Engineer: The target is D-ribose pyranase from Bacteroidaceae, possibly a single domain of it: MRYWYFLLVCISLILPACHEQAGNVLHPEKTSVADWKESLQEKLPLLGHRNWIVVTDMAYPLQADLGIITLYAPETFGNVAAFVMDRIRRSEHVFAHIYQDREQLALTEELCPGVTAYRNSLSKVLDGSEKVTFLPHEELISKLDSVSKLYQVVVIKTALTLPYTSIFFELDCKYWDAVREVTVRKLSMDAVDNH

The starting binder is a nanobody, numbered sequentially along its chain: QVQLVESGGGLVQVGGSLRLSCVVSGSVSDVLFVGWYRQAPGKRREMVADINSEDSPFYAGSVKGRFTISRDNAKKTSYLQMNNVKPEDTGVYYCRLLPKREYWGQGTQVTVSS

The two are predicted to dock like this:
Amino acid sequence: MRYWYFLLVCISLILPACHEQAGNVLHPEKTSVADWKESLQEKLPLLGHRNWIVVTDMAYPLQADLGIITLYAPETFGNVAAFVMDRIRRSEHVFAHIYQDREQLALTEELCPGVTAYRNSLSKVLDGSEKVTFLPHEELISKLDSVSKLYQVVVIKTALTLPYTSIFFELDCKYWDAVREVTVRKLSMDAVDNH
Amino acid sequence: QVQLVESGGGLVQVGGSLRLSCVVSGSVSDVLFVGWYRQAPGKRREMVADINSEDSPFYAGSVKGRFTISRDNAKKTSYLQMNNVKPEDTGVYYCRLLPKREYWGQGTQVTVSS
Repeated sequence: MRYWYFLLVCISLILPACHEQAGNVLHPEKTSVADWKESLQEKLPLLGHRNWIVVTDMAYPLQADLGIITLYAPETFGNVAAFVMDRIRRSEHVFAHIYQDREQLALTEELCPGVTAYRNSLSKVLDGSEKVTFLPHEELISKLDSVSKLYQVVVIKTALTLPYTSIFFELDCKYWDAVREVTVRKLSMDAVDNH
Repeated sequence: QVQLVESGGGLVQVGGSLRLSCVVSGSVSDVLFVGWYRQAPGKRREMVADINSEDSPFYAGSVKGRFTISRDNAKKTSYLQMNNVKPEDTGVYYCRLLPKREYWGQGTQVTVSS
């Protein structure tokens, strides 16, 4: 029994010449692009209609669903949200329907110290030119659970330690709309019926 | 009244260096980004680099490692240091400032010659 352990150790030590190639292949964290900005920039052209980007607080759960990709952004919530919003605005293909937790509206500085500073920082990013829809937290989580089964959701977790502070970006096509979709569907049905 | 004035553009040889400056005049609060964009003839304006209020820079892949963005808040100035320039860096370089609404400068021409 003791000689079997020595044999295994010797085999492991005999293969150090492959350490560089094996080590590089076994370091996926270096290939994950620790910079959350680079990861988002690379993914945004791949995201489209029905994909979501979510900027969250620190305690937001790391979800096991394969459709959810979580990045950590060690920056202030306001700066992270500003970067995300700016890149969406400048994209050629998507805009965002913006949601926040309805529960956030009920937070007071007494109940949740720091919430006023959070609101002020976010108001610089969402200056009233964007419509924000407030929904119950559980409804937003349910939407993400449903979407992540078929479509990717990018979660960007920040260091913010305040509850109900997530901002949800539901991506939609910038060069199409619901009115045009209804029209084309009617026309395509008429085209089939006439032939 | 917010105005952005770029300077430092001109002719530079391939592999050379150039430093662009952008001076902000007027009263501006709550700056989210200061950035540089460029536009080559017949192409869309593209992001080159930006820097946020925490001095966290971000670079386009085509310039990463060659260009450096920085800012001096006391002088209300941002800088783009362009090193090892290539022919594809030719274009009009615009300074961008993002408080609640974005502001753009008039641009400065950079021409990379062989």

Analyst: All the structures and outcomes we discuss are computed predictions, and none is an experimental measurement.

Engineer: What happens with the binder mutations F33->M in CDR1 and K100->H in CDR3?

Analyst: Predicted binding is improved, and this becomes the working design. M33 rests against the target's A82 and F83, as the phenylalanine did. H100 keeps the lysine's contact with target D127 and adds a hydrogen bond to it. A flexible hydrophobic chain and a polar ring both look suitable, but this design cannot divide the credit between them.

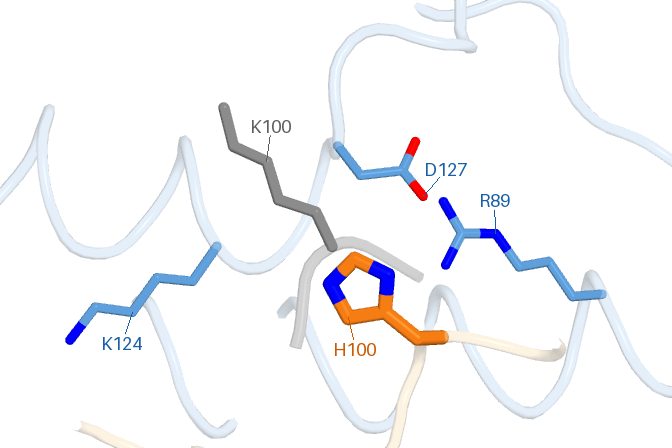
K100->H near target R89, K124 and D127, with the old binder overlaid on the new pose and the old side chain gray, the new orange and target residues blue. Dashes in these pictures mark polar contacts in a single prediction; some don't hold up in repeat predictions, and the text doesn't count them.

Engineer: With those carried forward, how does D50->N in CDR2 fare?

Analyst: It scores far below the working design, with no reliable binding arrangement. D50 forms a salt bridge with target R87, despite lying near the negative D86. Asparagine is similar in size but neutral, so the attraction to R87 probably matters more than any repulsion from D86.

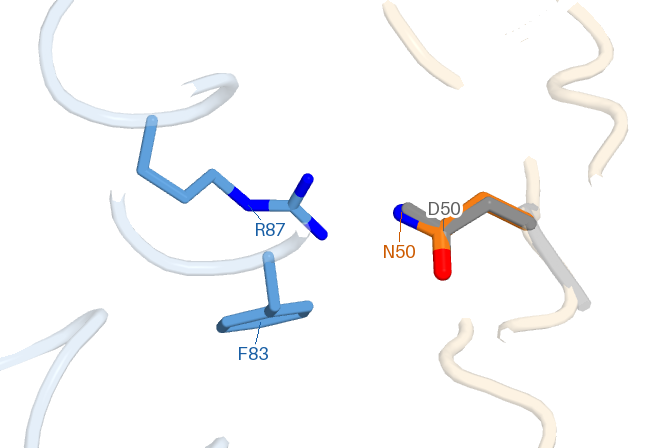
D50->N overlaid on the earlier pose, beside target F83 and R87.

Engineer: And D30->N in CDR1 together with L98->S in CDR3?

Analyst: The pair is predicted to be very harmful, and we drop it. In the working design, D30 pairs its charge with target K124 and L98 lies against target D86. The mutations remove a charge and most of a hydrophobic side chain. The variant's placement is too uncertain to show which loss matters.

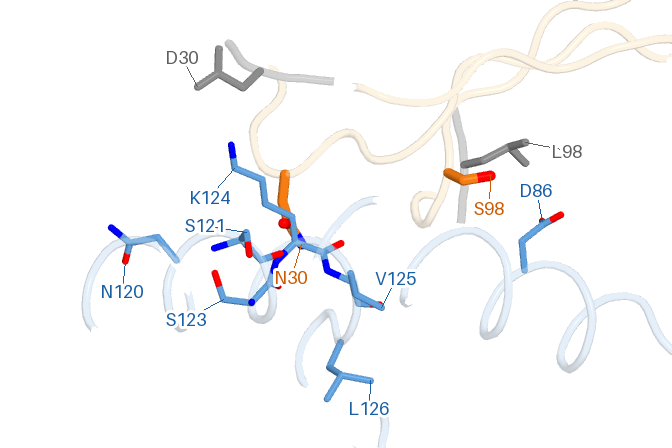
D30->N and L98->S overlaid on the earlier pose, with target D86, K124 and V125.

Engineer: What about S56->R in CDR2 with L98->Q?

Analyst: This design is expected to be a much weaker binder, and no trustworthy complex emerges. The small S56 hydrogen bonds with target K37 and E75. Arginine could crowd that spot and repel K37, while glutamine puts a polar group where leucine lay against D86. Either could be responsible.

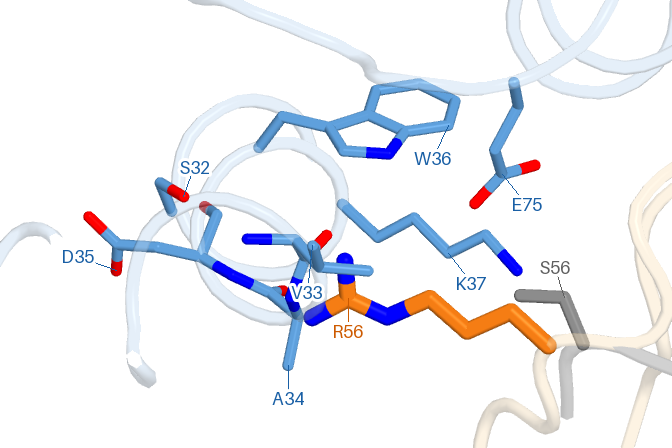
S56->R overlaid on the earlier pose, near target D35, K37 and E75.

Engineer: How does D50->E do?

Analyst: It is predicted to bind better and becomes the working design, joining M33 and H100. Glutamate keeps the salt bridge to target R87 and remains near D86, so its extra length may let the binder settle more comfortably. Binder S53 gains a backbone hydrogen bond to target N79, binder P99 meets M85, and binder E54 no longer sits close to the like-charged E75. The gain comes even though binder M47 loses contact with R90 and S56 loses a hydrogen bond to K37.

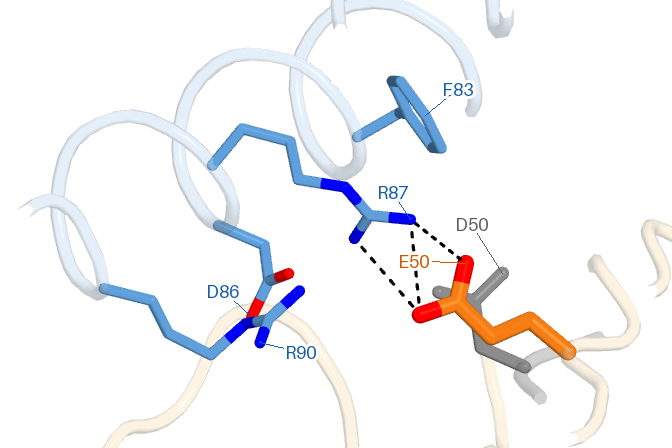
D50->E among target F83, D86, R87 and R90.

Engineer: On that background, what do L32->F in CDR1 and N52->W in CDR2 give?

Analyst: Predicted binding is reduced, so neither stays. L32 touched target K124, and F32 also reaches A82 and V125. W52 spreads over target K37, A82, F83 and D86, but gives up the asparagine's hydrogen bond to E75 and its contact with N79. Binder M33 loses A82 and F83, and S53 loses its backbone bond to N79. The larger rings seem to displace useful contacts as they make their own.

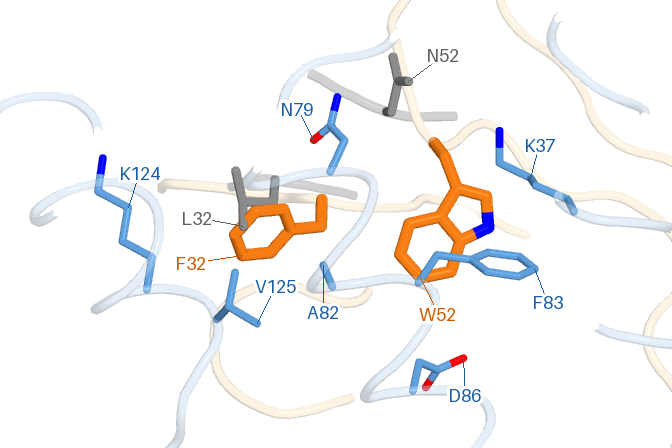
L32->F and N52->W with target K37, A82, F83, D86, K124 and V125.

Engineer: What does E54->I in CDR2 do?

Analyst: It scores far below the working design and cannot be placed on the target with confidence. E54 lies against target T76 and hydrogen bonds to both the T76 backbone and N79. Isoleucine's side chain can form neither bond, which likely explains the drop.

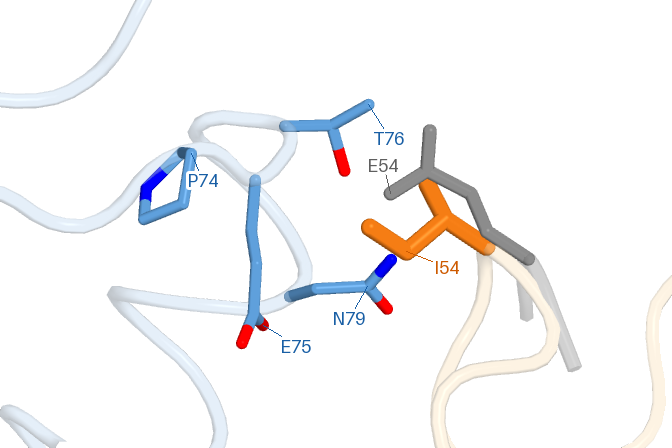
E54->I overlaid on the earlier pose, beside target E75, T76 and N79.

Engineer: Suppose position 33 goes back, M33->F?

Analyst: The reversal is predicted to be harmful, so methionine stays. Phenylalanine still covers target A82 and F83 and even adds N79. However, binder L32 loses K124, P99 loses M85, and S53 loses its backbone bond to N79. This isolates a preference for methionine in the current background, perhaps because a flexible chain fits without disturbing its neighbors.

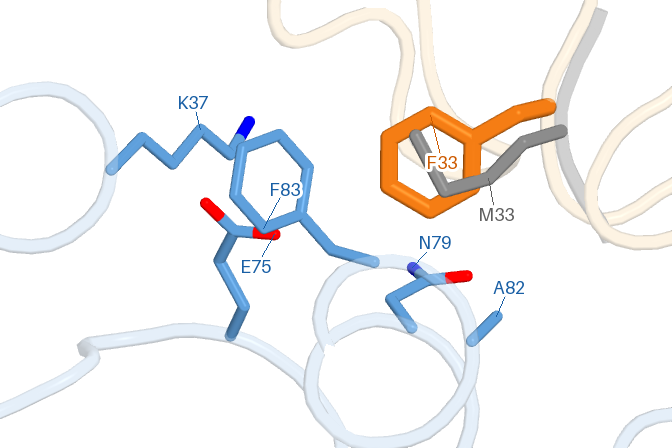
M33->F against target N79, A82 and F83.

Engineer: What is the outcome of R96->G with R101->L, both in CDR3?

Analyst: The design is predicted to bind far worse, and its position on the target is unresolved. R96 forms a salt bridge with target D86, and R101 forms one with E130 while lying against R89. Each also has a target arginine nearby, R90 and R89 respectively, yet removing the two positive charges brings no benefit. The lost bridges are a plausible cause, though glycine could also loosen the loop.

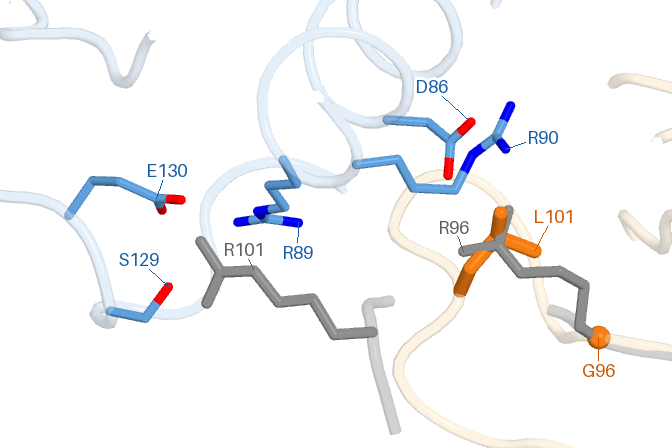
R96->G and R101->L overlaid on the earlier pose, with target D86, R89, R90 and E130.

Engineer: And S29->F with D30->N in CDR1?

Analyst: That scores below the working design. Position 29 makes no consistent target contact as either residue, and N30 loses the salt bridge to target K124. Binder V31 and H100 pick up contacts with K124, and H100 with D127, while M33 loses A82. The missing charge pair is a reasonable suspect, but phenylalanine may also affect the loop.

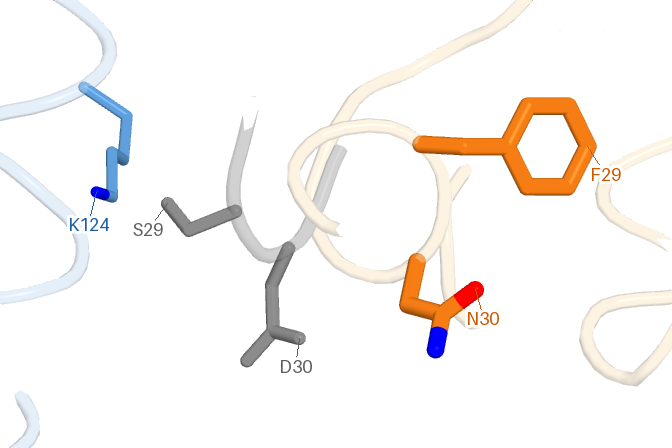
S29->F and D30->N, shown with target K124.

Engineer: How do S53->N and E54->T in CDR2 perform together?

Analyst: Predicted binding is greatly reduced, with no dependable model of the complex. Both original residues hydrogen bond to target N79, and E54 also bonds to the T76 backbone. The replacements are polar too, which suggests that reach, shape or charge matters beyond polarity alone.

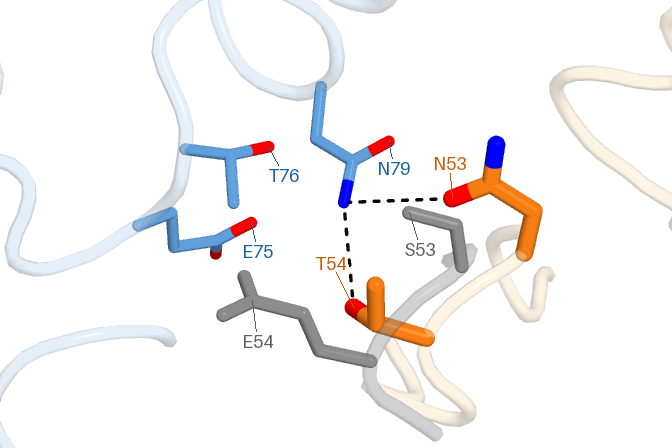
S53->N and E54->T near target E75, T76 and N79.

Engineer: What about reversing a charge with E54->K?

Analyst: It is expected to be a much weaker binder, with no clear placement. Lysine might seem a good partner for the nearby target E75, but its side chain cannot accept hydrogen bonds as glutamate does. Like isoleucine, it probably fails to replace the bonds to T76 and N79.

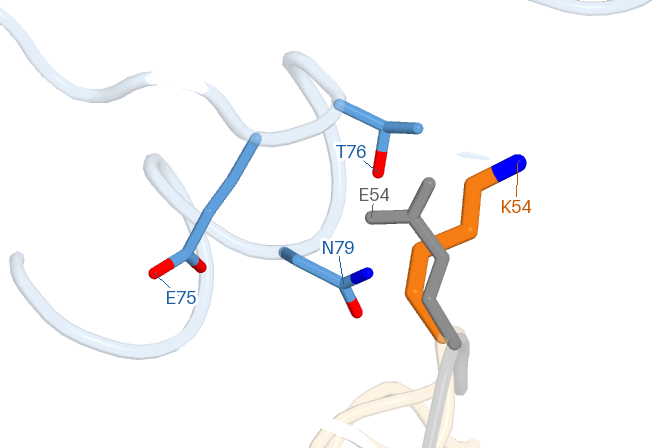
E54->K overlaid on the earlier pose, beside target E75, T76 and N79.

Engineer: How does L32->N combine with R101->L?

Analyst: Together they are predicted to be very harmful, and the bound arrangement is uncertain. Asparagine offers less hydrophobic surface than L32 for contact with target K124, and leucine cannot maintain R101's salt bridge to E130. Both designs containing L101 fare badly, but each has another mutation, so its own effect remains unknown.

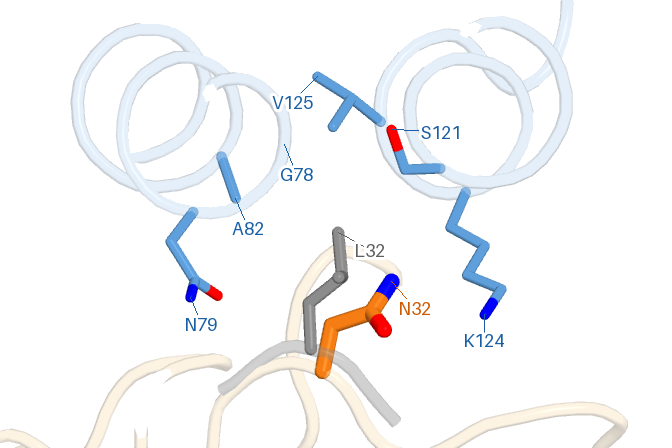
L32->N overlaid on the earlier pose, near target A82, K124 and V125.

Engineer: And L98->N with R101->E?

Analyst: This scores far below the working design. N98 only grazes target D86, where leucine made firm contact. Glutamate at 101 could in principle pair with target R89, but it finds no stable partner, and the bridge to E130 is gone. Binder P99 also loses M85, and S53 its backbone bond to N79, so the disturbance appears to spread beyond CDR3.

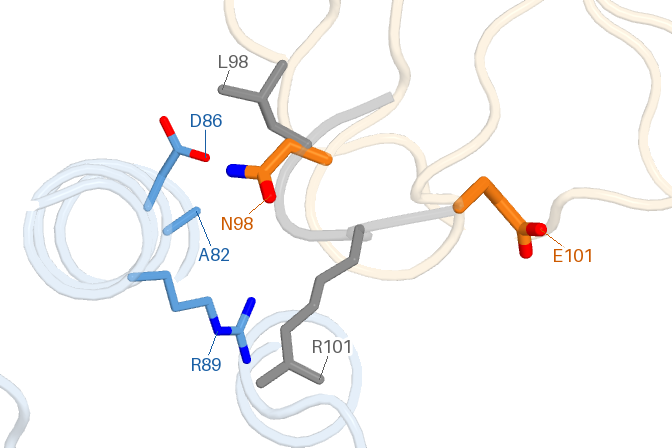
L98->N and R101->E with target A82, D86 and R89, the old binder overlaid on the new pose.

Engineer: What follows from D30->N with P99->F in CDR3?

Analyst: The pair is predicted to bind worse. N30 still touches target K124, with a hydrogen bond replacing the salt bridge. P99 was nestled against target A82, M85, D86 and V125, with a backbone hydrogen bond to R89, whereas F99 merely brushes K124. Binder E102 gains a salt bridge to R90, which evidently does not compensate. Proline's compact ring may suit this site better, although the accompanying mutation clouds that inference.

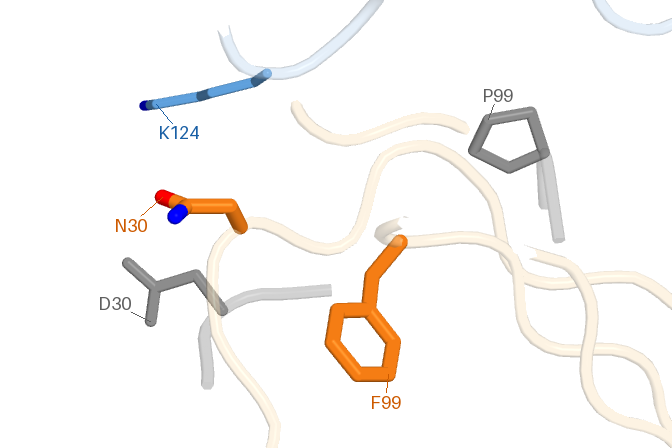
D30->N and P99->F with target K124, the old binder overlaid on the new pose.

Engineer: And R96->N with P99->F?

Analyst: Predicted binding is sharply reduced, and no convincing complex forms. This removes both R96's salt bridge to target D86 and the proline seated on the same helix. The drop is larger than with the previous pair, consistent with a role for R96, though not proof of one.

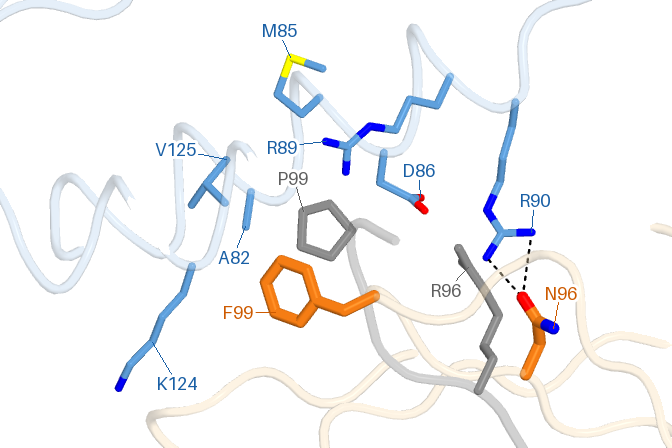
R96->N and P99->F among target A82, M85, D86, R89, R90 and V125.

Engineer: What does L98->I do?

Analyst: It is predicted to be harmless but brings no clear gain, so leucine stays. Isoleucine lies against target D86 just as leucine does, although binder M33 loses A82. A hydrophobic side chain of this size seems sufficient. Serine, glutamine and asparagine appear here only in much poorer designs, but always alongside another mutation.

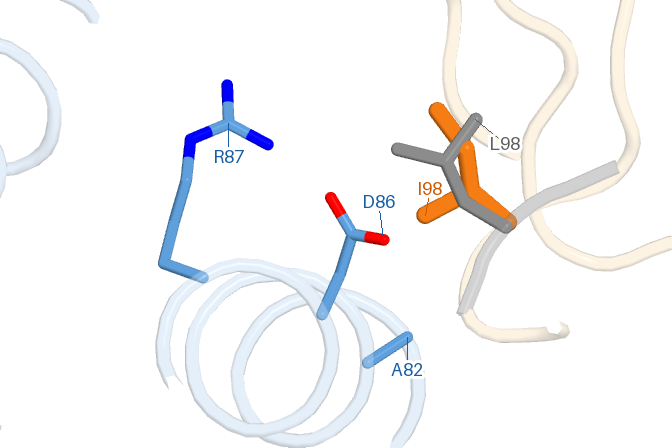
L98->I beside target A82, D86 and R87.

Engineer: Which design comes out best overall?

Analyst: The one carrying F33->M, D50->E and K100->H. It is expected to be a much stronger binder than the start, and its interface is modelled with confidence. Its sequence is: QVQLVESGGGLVQVGGSLRLSCVVSGSVSDVLMVGWYRQAPGKRREMVAEINSEDSPFYAGSVKGRFTISRDNAKKTSYLQMNNVKPEDTGVYYCRLLPHREYWGQGTQVTVSS

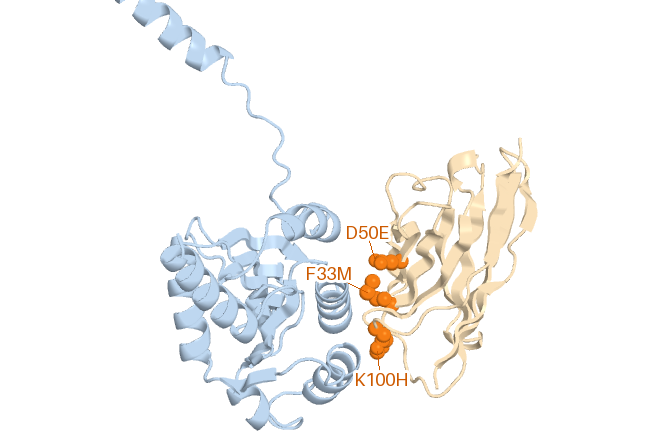
The final complex, with the target pale blue, the binder pale orange and the side chains changed by F33->M, D50->E and K100->H as orange spheres.

Engineer: So what does this target want from a binder?

Analyst: The predictions favor a close fit along the target helix bearing N79 through R90. Single mutations give the clearest guidance. Binder position 50 wants a negative charge facing R87, preferably glutamate. Position 54 favors glutamate for its hydrogen bonds to T76 and N79, position 33 prefers methionine to phenylalanine over A82 and F83, and position 98 accepts leucine or isoleucine.

Paired mutations suggest, less firmly, keeping the binder's compact P99, the hydrophobic L32, the small polar N52 and S53, and the salt bridges from D30, R96 and R101 to target K124, D86 and E130. H100 is retained, but its own contribution is unproven. Binder Y37, R44 and F58 also contact the target and remain untested.

The predictions argue against removing salt bridges, reversing a charge just because a like charge is nearby, and adding bulky rings that gain contacts at their neighbors' expense.